Interviewer: The target is an SHSP domain-containing protein from Micrococcaceae, with this sequence: MMQTEVLRDFDRLVQRAFNTQLSSEPVHPMPMEAWKDDTGFHAEFDLPGVDAEQIDMAVEKNILTIRAERAKPADRQHIAGSERLWGHFTRELILGDHLDTESIQATYVDGVLRVDIAVAESAKPRRIQVAVGQGKKNPKEITS

The starting minibinder is: MSKEEYLKEMKKILKYNLEQLKKSGFPKSYREKHEDKLLEFIEKVKEEDLSDEELKKLYELFKKGMEKFKKRLSEPQIVLDEEKGVEPLKLKYQ

Folding the sequences together gives this model.
């Protein structure tokens, strides 16, 4: 008989290896759109009604994984016409080798998670403005 | 099945899956990550002192994970590539 800790270790390895949960809990993809323009790559994910603290983002070996949870309210009774998805949401983006994974920025506004990624050609150059007064500073803030 | 036979079967499944990912156009870094994590699982199975029942359960766990992986990749995966831009890729069967 396997010890509980060994079983948990193997469960974690399988989840990481296959990027999936093997539990009975449903895991849903959220709607999304991704595009490229002159500033880099962008993606938007529909996650209405999610607590921003319940959004988890991680990059591992050129895979960006987004996980979120939207819990079903426990106090609703006599529900009819239920079409909203509840539980766990996940999406991943497969990043090519030349994307600057250190530049990934995310914001969550009005139920939409926005992700921006610069191309790694030594990162997109920041615009340096010679200001007369307060010029725009880094519309995309680069923080380390 | 012996431990060696379970390990051989898992490695066979891994090799086939990697070939399908390559044929489907998935980037090399993605395929290598997948390979590394599956080899980590297989190596841990090799290293642990496991009963026949434990080995069988872990093999079923591995197969179930692979089934879910294939099902997830039957839907388009969004690949962000500097040259190709945004590209949806599916794992085209087995």
């Amino acid at each position: 008989m396997m010890q509980t800790e060994v079983l948990r270790d193997f469960d974690r390895l399988v989840q990481r290896a296959f990027n999936t949960q093997l539990s009975s809990e449903p895991v849903h993809p959220m709607p999304m759109e991704a595009w490229k323009d002159d500033t880099g790559f962008h993606a938007e994910f529909d996650l209405p009604g999610v607590d921003a603290e319940q959004i988890d983002m991680a990059v591992e070996k050129n895979i960006l994984t987004i996980r979120a949870e939207r819990a079903k309210p426990a106090d609703r009774q006599h529900i009819a016409g239920s079409e909203r998805l509840w539980g766990h949401f996940t999406r991943e983006l497969i990043l090519g080798d030349h994307l600057d994974t250190e530049s990934i920025q995310a914001t969550y506004v009005d139920g939409v998670l926005r992700v921006d990624i610069a191309v790694a050609e030594s990162a997109k150059p920041r615009r340096i403005q010679v200001a007369v007064g307060q010029g725009k500073k880094n519309p995309k803030e680069i923080t380390s | 099945m012996s431990k060696e036979e379970y390990l051989k079967e898992m490695k066979k499944i891994l090799k086939y899956n990697l070939e399908q990912l390559k044929k489907s156009g998935f980037p090399k870094s993605y395929r290598e990550k997948h390979e590394d994590k599956l080899l980590e699982f297989i190596e841990k199975v090799k290293e642990e002192d496991l009963s026949d029942e434990e080995l069988k359960k872990l093999y079923e766990l591995f197969k179930k994970g692979m089934e879910k992986f294939k099902k997830r990749l039957s839907e388009p995966q969004i690949v962000l590539d500097e040259e190709k831009g945004v590209e949806p890729l599916k794992l085209k069967y087995q």

Designer: All the structures and outcomes here are computed predictions, and none is a measurement.

Interviewer: The first trial is K37I, in the binder's second helix. What happens?

Designer: Predicted affinity is about unchanged, so the starting design remains the incumbent, the best so far. Lysine rests against target Ala17, while isoleucine also reaches Leu13 and Arg16, but the wider contact brings no clear gain.

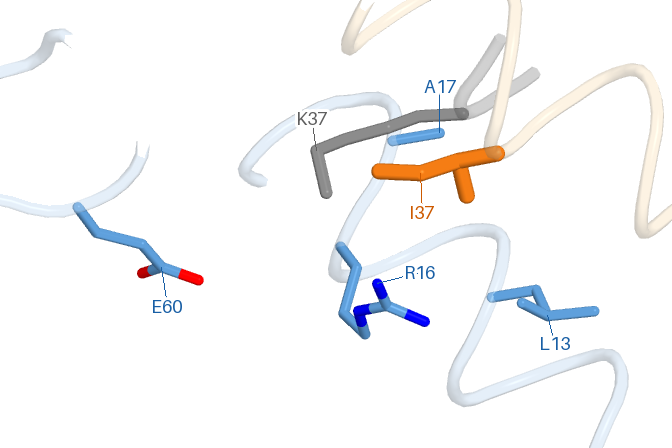
K37I is shown with the old side chain in gray, the new one in orange, and target Leu13, Arg16, Ala17 and Glu60 in blue. Dashes in these pictures mark polar contacts in a single prediction; only those that persist from model to model count as bonds in the text.

Interviewer: What about E54D, in the third helix?

Designer: It is predicted to be harmless, and the incumbent stays. Glutamate touches target Met2 and hydrogen-bonds to its backbone. The shorter aspartate engages target Gln3 instead, apparently an even trade.

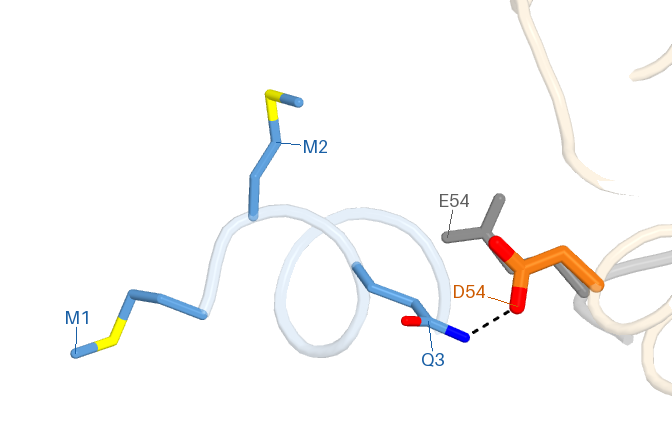
E54D is shown beside target Met1, Met2 and Gln3.

Interviewer: And L58V, in the same helix?

Designer: Predicted affinity rises, making this the incumbent. Leucine contacts target Met2 and Phe10, whereas valine keeps only Phe10. Binder Lys57 gains target Leu7, though some other contacts disappear. Perhaps the smaller side chain lets the target's helix settle differently.

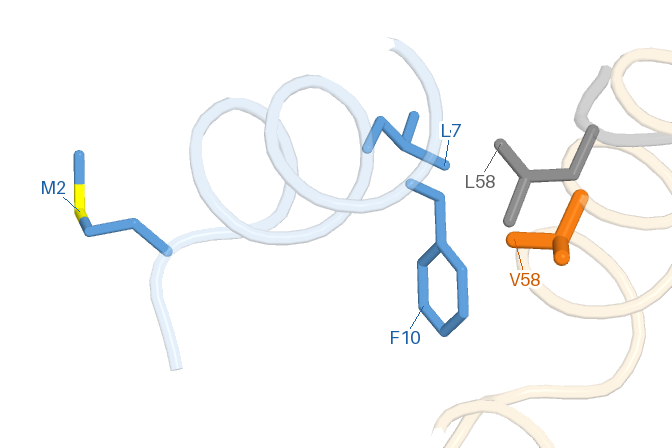
L58V is shown with target Met2, Leu7 and Phe10.

Interviewer: How does K33N in the second helix fare with M66W in the third?

Designer: The pair is predicted to stabilize the complex and is carried forward. Asparagine keeps target Lys61 but gives up lysine's contacts with Ile63 and Glu60, including a salt bridge. Tryptophan, like methionine, lies against target Phe18, offering it a broad aromatic face. Hydrogen bonds also appear to the backbone of target Gln21 and Leu22. Neither substitution can take the credit alone.

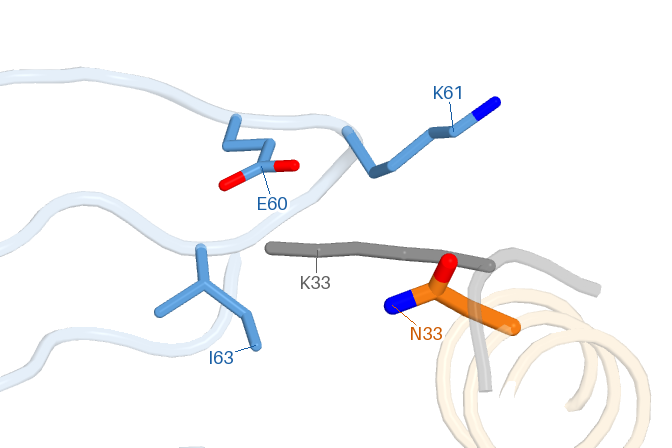
K33N is shown with target Glu60, Lys61 and Ile63.

Interviewer: What does G65F do in the third helix?

Designer: The predicted effect is neutral, so glycine stays. It only grazes target Val14, Phe18, Thr20 and Leu22, while phenylalanine presses against all of them and Gln15. The backbone hydrogen bonds to target Gln21 and Leu22 are lost, which may offset the added packing.

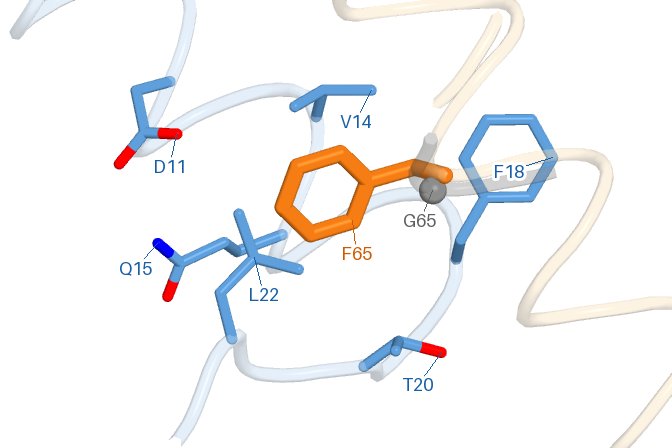
G65F is shown among target Val14, Gln15, Phe18, Thr20 and Leu22.

Interviewer: Suppose R72S in the third helix comes with I78M in the first strand.

Designer: That design is predicted to bind more weakly and is dropped. Arginine forms a salt bridge with target Glu92 and hydrogen bonds to the backbone of Phe18 and Asn19, but serine makes no lasting contact. Methionine preserves isoleucine's contacts with target Met32, Leu93 and Ile94. Losing arginine is the likelier cause, though the trial does not isolate it.

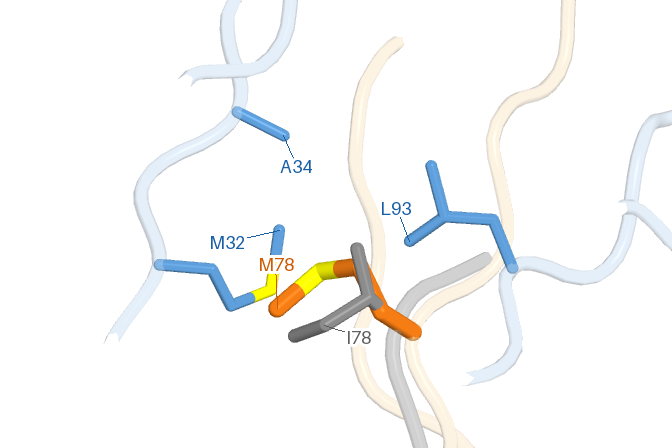
I78M is shown with target Met32, Ala34 and Leu93.

Interviewer: What about E48Q, in the loop after the second helix, with F69Y in the third?

Designer: Predicted affinity holds about level, and neither is kept. Glutamine meets target Phe10 as glutamate does, and tyrosine takes over phenylalanine's contact with target Phe18. Both roughly preserve shape, which may be what matters here.

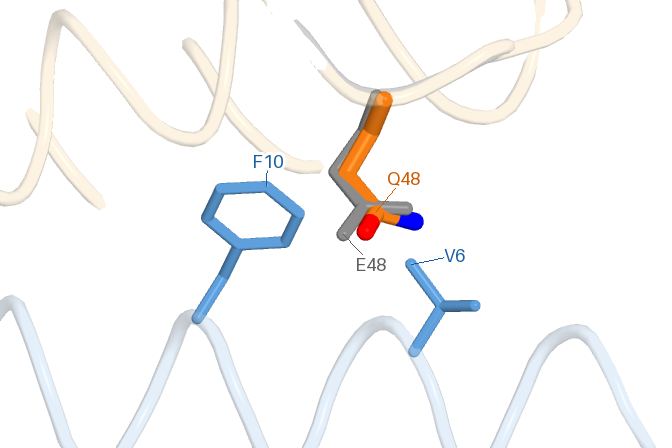
E48Q is shown beside target Val6 and Phe10.

Interviewer: And V86P, in the second strand?

Designer: It is predicted to be helpful and joins the incumbent. Both residues nestle against target Ala34, Trp35 and Phe41, so the contacts do not explain the gain. Proline restricts the backbone and might hold it in a shape suited to binding.

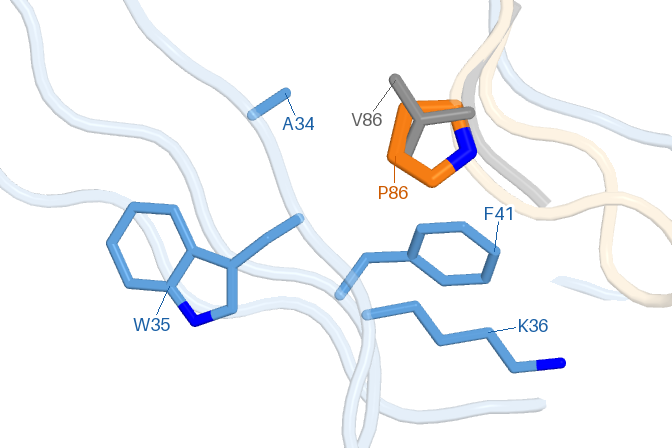
V86P is shown with target Ala34, Trp35, Lys36 and Phe41.

Interviewer: What comes of combining K37L and F69I?

Designer: The predicted effect is negative, so the incumbent stands. Leucine retains target Arg16 and Ala17 but loses the salt bridge that the incumbent's Lys37 makes with target Glu60. Isoleucine still touches target Phe18, without an aromatic ring, while binder Phe62 loses that contact and binder Tyr30 loses target Ile94. Disturbed aromatic packing is a plausible cause, but either substitution could contribute.

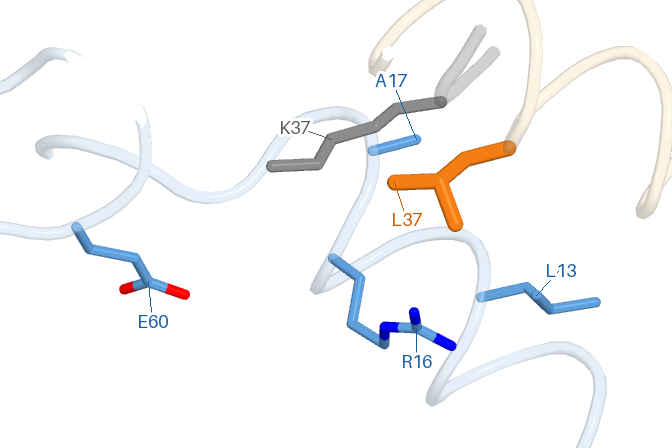
K37L is shown with target Leu13, Arg16, Ala17 and Glu60.

Interviewer: How about E54D with F62Y, both in the third helix?

Designer: They are predicted to be harmless, but are not adopted. Aspartate keeps the contact with target Met2 and adds a hydrogen bond to its backbone. Tyrosine meets target Phe18 just as phenylalanine does, suggesting there is room for a hydroxyl.

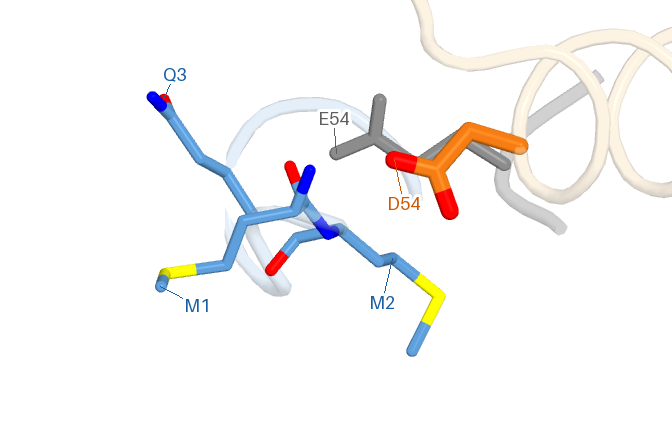
E54D is shown near target Met1, Met2 and Gln3.

Interviewer: Take F26D, in the loop before the second helix, with L61V in the third.

Designer: Predicted affinity falls sharply, and both are discarded. Phenylalanine covers target Ile94, whereas aspartate finds no stable partner. At binder position 61, valine keeps target Asp11 and exchanges Phe10 for Val14. Putting a charge beside a hydrophobic side chain is probably costly, although the valine may share the blame.

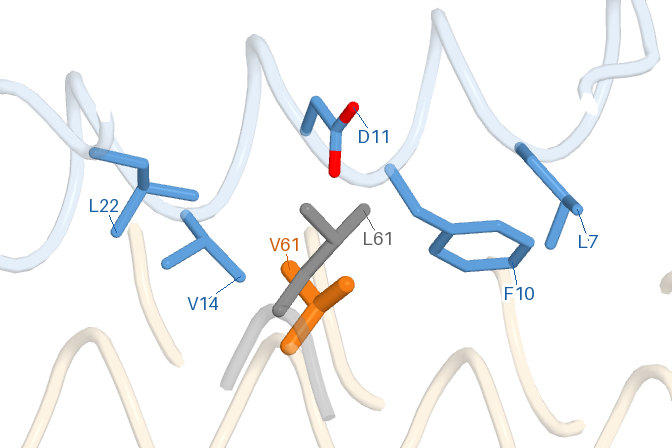
L61V is shown with target Leu7, Phe10, Asp11, Val14 and Leu22.

Interviewer: What if E54D accompanies V45S, in the second helix?

Designer: The design is predicted to bind about as tightly, leaving the incumbent in place. Valine sits against target Phe10, which serine only brushes, and aspartate again bonds to the backbone of target Met2. Either the valine contact matters little or the changes compensate.

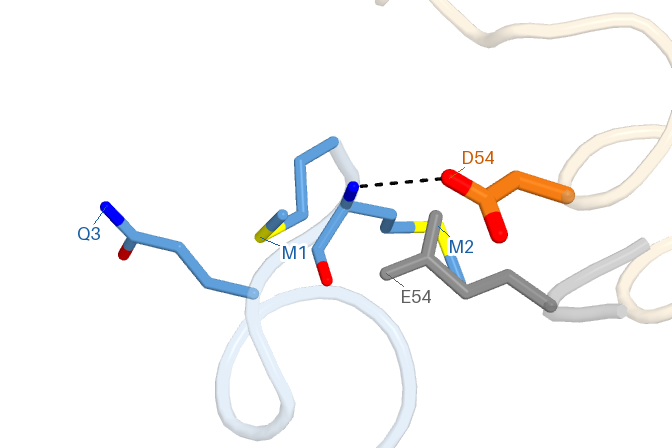
E54D is shown alongside target Met1, Met2 and Gln3.

Interviewer: And K37L together with R72K?

Designer: This combination is predicted to bind more tightly and becomes the incumbent. Leucine again keeps target Arg16 and Ala17 while giving up the Glu60 salt bridge. Lysine preserves arginine's bridge to target Glu92 and its bond to the Asn19 backbone, though not the one to Phe18. These losses do not explain the gain, and the credit cannot be divided. Leucine's presence here does make F69I the stronger suspect in the earlier pairing.

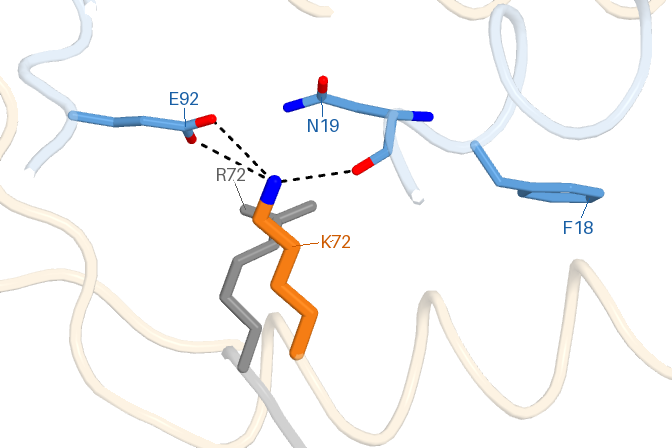
R72K is shown with target Phe18, Asn19 and Glu92.

Interviewer: K57E reverses a charge in the third helix. What follows?

Designer: Predicted affinity hardly moves, and lysine stays. Both side chains lean on target Leu7, presumably through their methylene groups, so the sign of the charge seems unimportant.

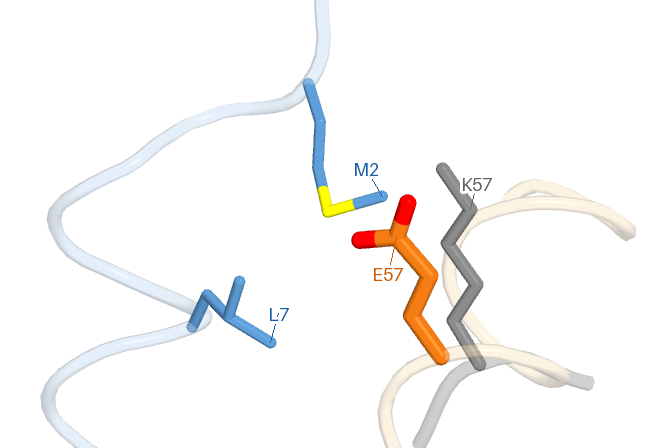
K57E is shown beside target Met2 and Leu7.

Interviewer: What about N33Y with P86V?

Designer: They are predicted to destabilize the complex and are set aside. Tyrosine keeps asparagine's contact with target Lys61 and adds Ile63 and a hydrogen bond to Glu60. Valine touches the same target residues as proline. The contacts offer no clear explanation, but undoing the earlier proline gain may contribute, and tyrosine's own effect is unresolved.

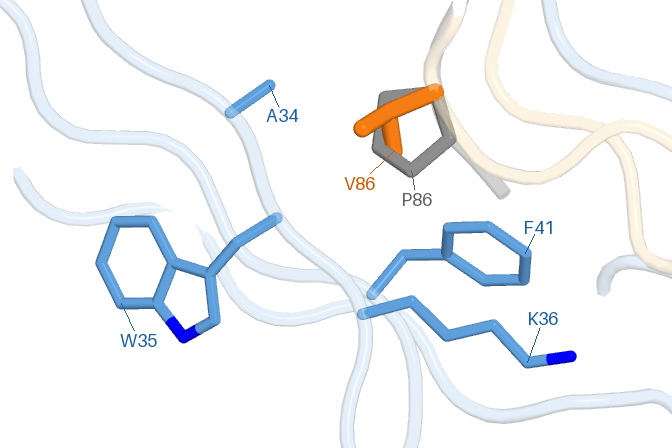
P86V is shown with target Ala34, Trp35, Lys36 and Phe41.

Interviewer: How does K68Q fare in the third helix?

Designer: Its predicted effect is negligible, so it is not kept. Lysine lies along target Thr20 and Leu22, while glutamine reaches only Thr20. That Leu22 contact appears dispensable.

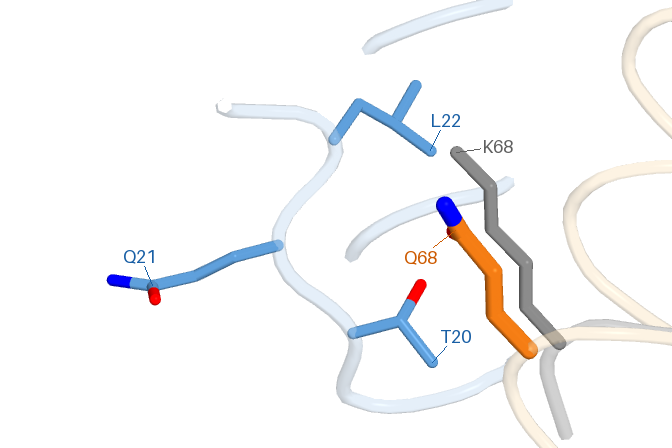
K68Q is shown with target Thr20, Gln21 and Leu22.

Interviewer: And D36E, in the second helix?

Designer: It is predicted to be harmless, with no change of incumbent. Aspartate has no persistent contact, and the longer glutamate just skims target Lys61. Opposite charges that meet so loosely probably contribute little.

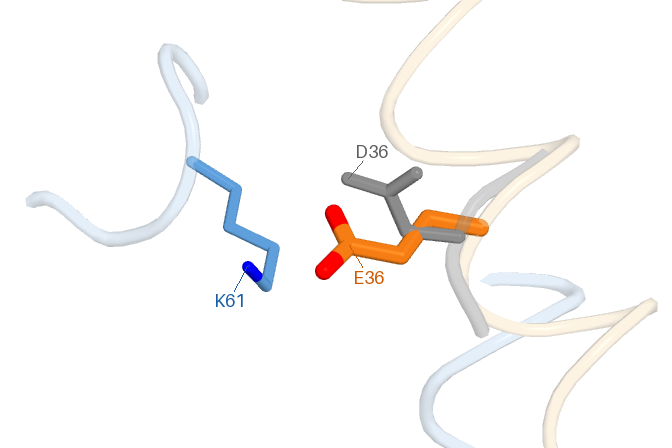
D36E is shown near target Lys61.

Interviewer: What happens with L80F in the first strand and D81E in the loop after it?

Designer: The predicted effect is strongly negative, and the pair is rejected. Leucine fits among target Phe41, Leu95 and Leu99. Phenylalanine loses Leu95 and reaches Ala34, Leu93 and Ile117, keeping the backbone bonds to target Ile94 and Gly96. Binder residue 81 makes only glancing contact either way. The bulky ring may suit this pocket poorly, though its effect is not isolated.

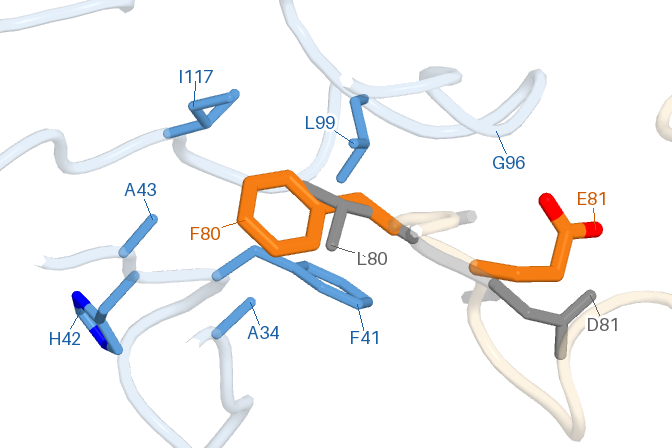
L80F and D81E are shown with target Ala34, Phe41, Gly96, Leu99 and Ile117.

Interviewer: Which design is best overall?

Designer: The incumbent carrying K33N, K37L, L58V, M66W, R72K and V86P. It is predicted to bind far more tightly than the start, with a confidently modelled interface. Its sequence is: MSKEEYLKEMKKILKYNLEQLKKSGFPKSYRENHEDLLLEFIEKVKEEDLSDEELKKVYELFKKGWEKFKKKLSEPQIVLDEEKGPEPLKLKYQ

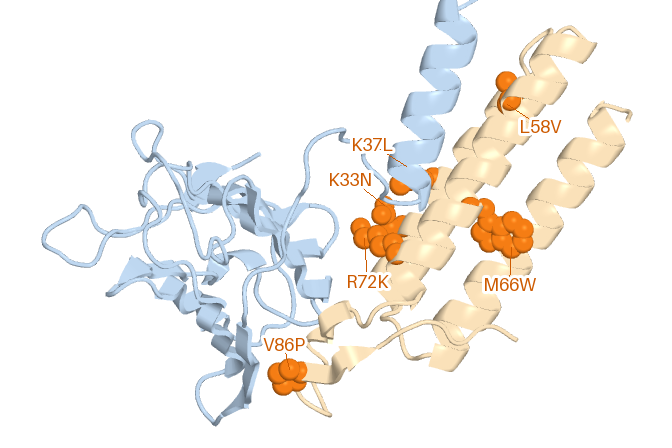
The whole final complex is shown with the target in pale blue, the binder in pale orange and the side chains that differ from the start as orange spheres.

Interviewer: So what does this target want from a binder?

Designer: The predictions favor hydrophobic cover for both its helix and its strands. On the helix, target Phe10 is met by binder Phe41, Leu61 and a compact Val58. Target Phe18 is surrounded by binder Phe62, Trp66 and Phe69, with tyrosine tolerated at 62 or 69. Binder Leu37 lies over target Ala17, and a positive side chain at 72 reaches target Glu92.

Along the strands, binder Ile78 and Leu80 pair with the target's backbone while burying aliphatic side chains. Binder Phe26 covers target Ile94, and proline is favored over valine at 86.

The predictions argue against a charge at 26, a bulky ring at 80, a short polar residue at 72 and losing the ring at 69, although each warning is inferred from paired substitutions. They are largely indifferent to the polar swaps tried at 36, 48, 54, 57 and 68. Above all, they favor side chains that fit the hydrophobic surfaces, since extra contacts alone do not reliably raise predicted affinity.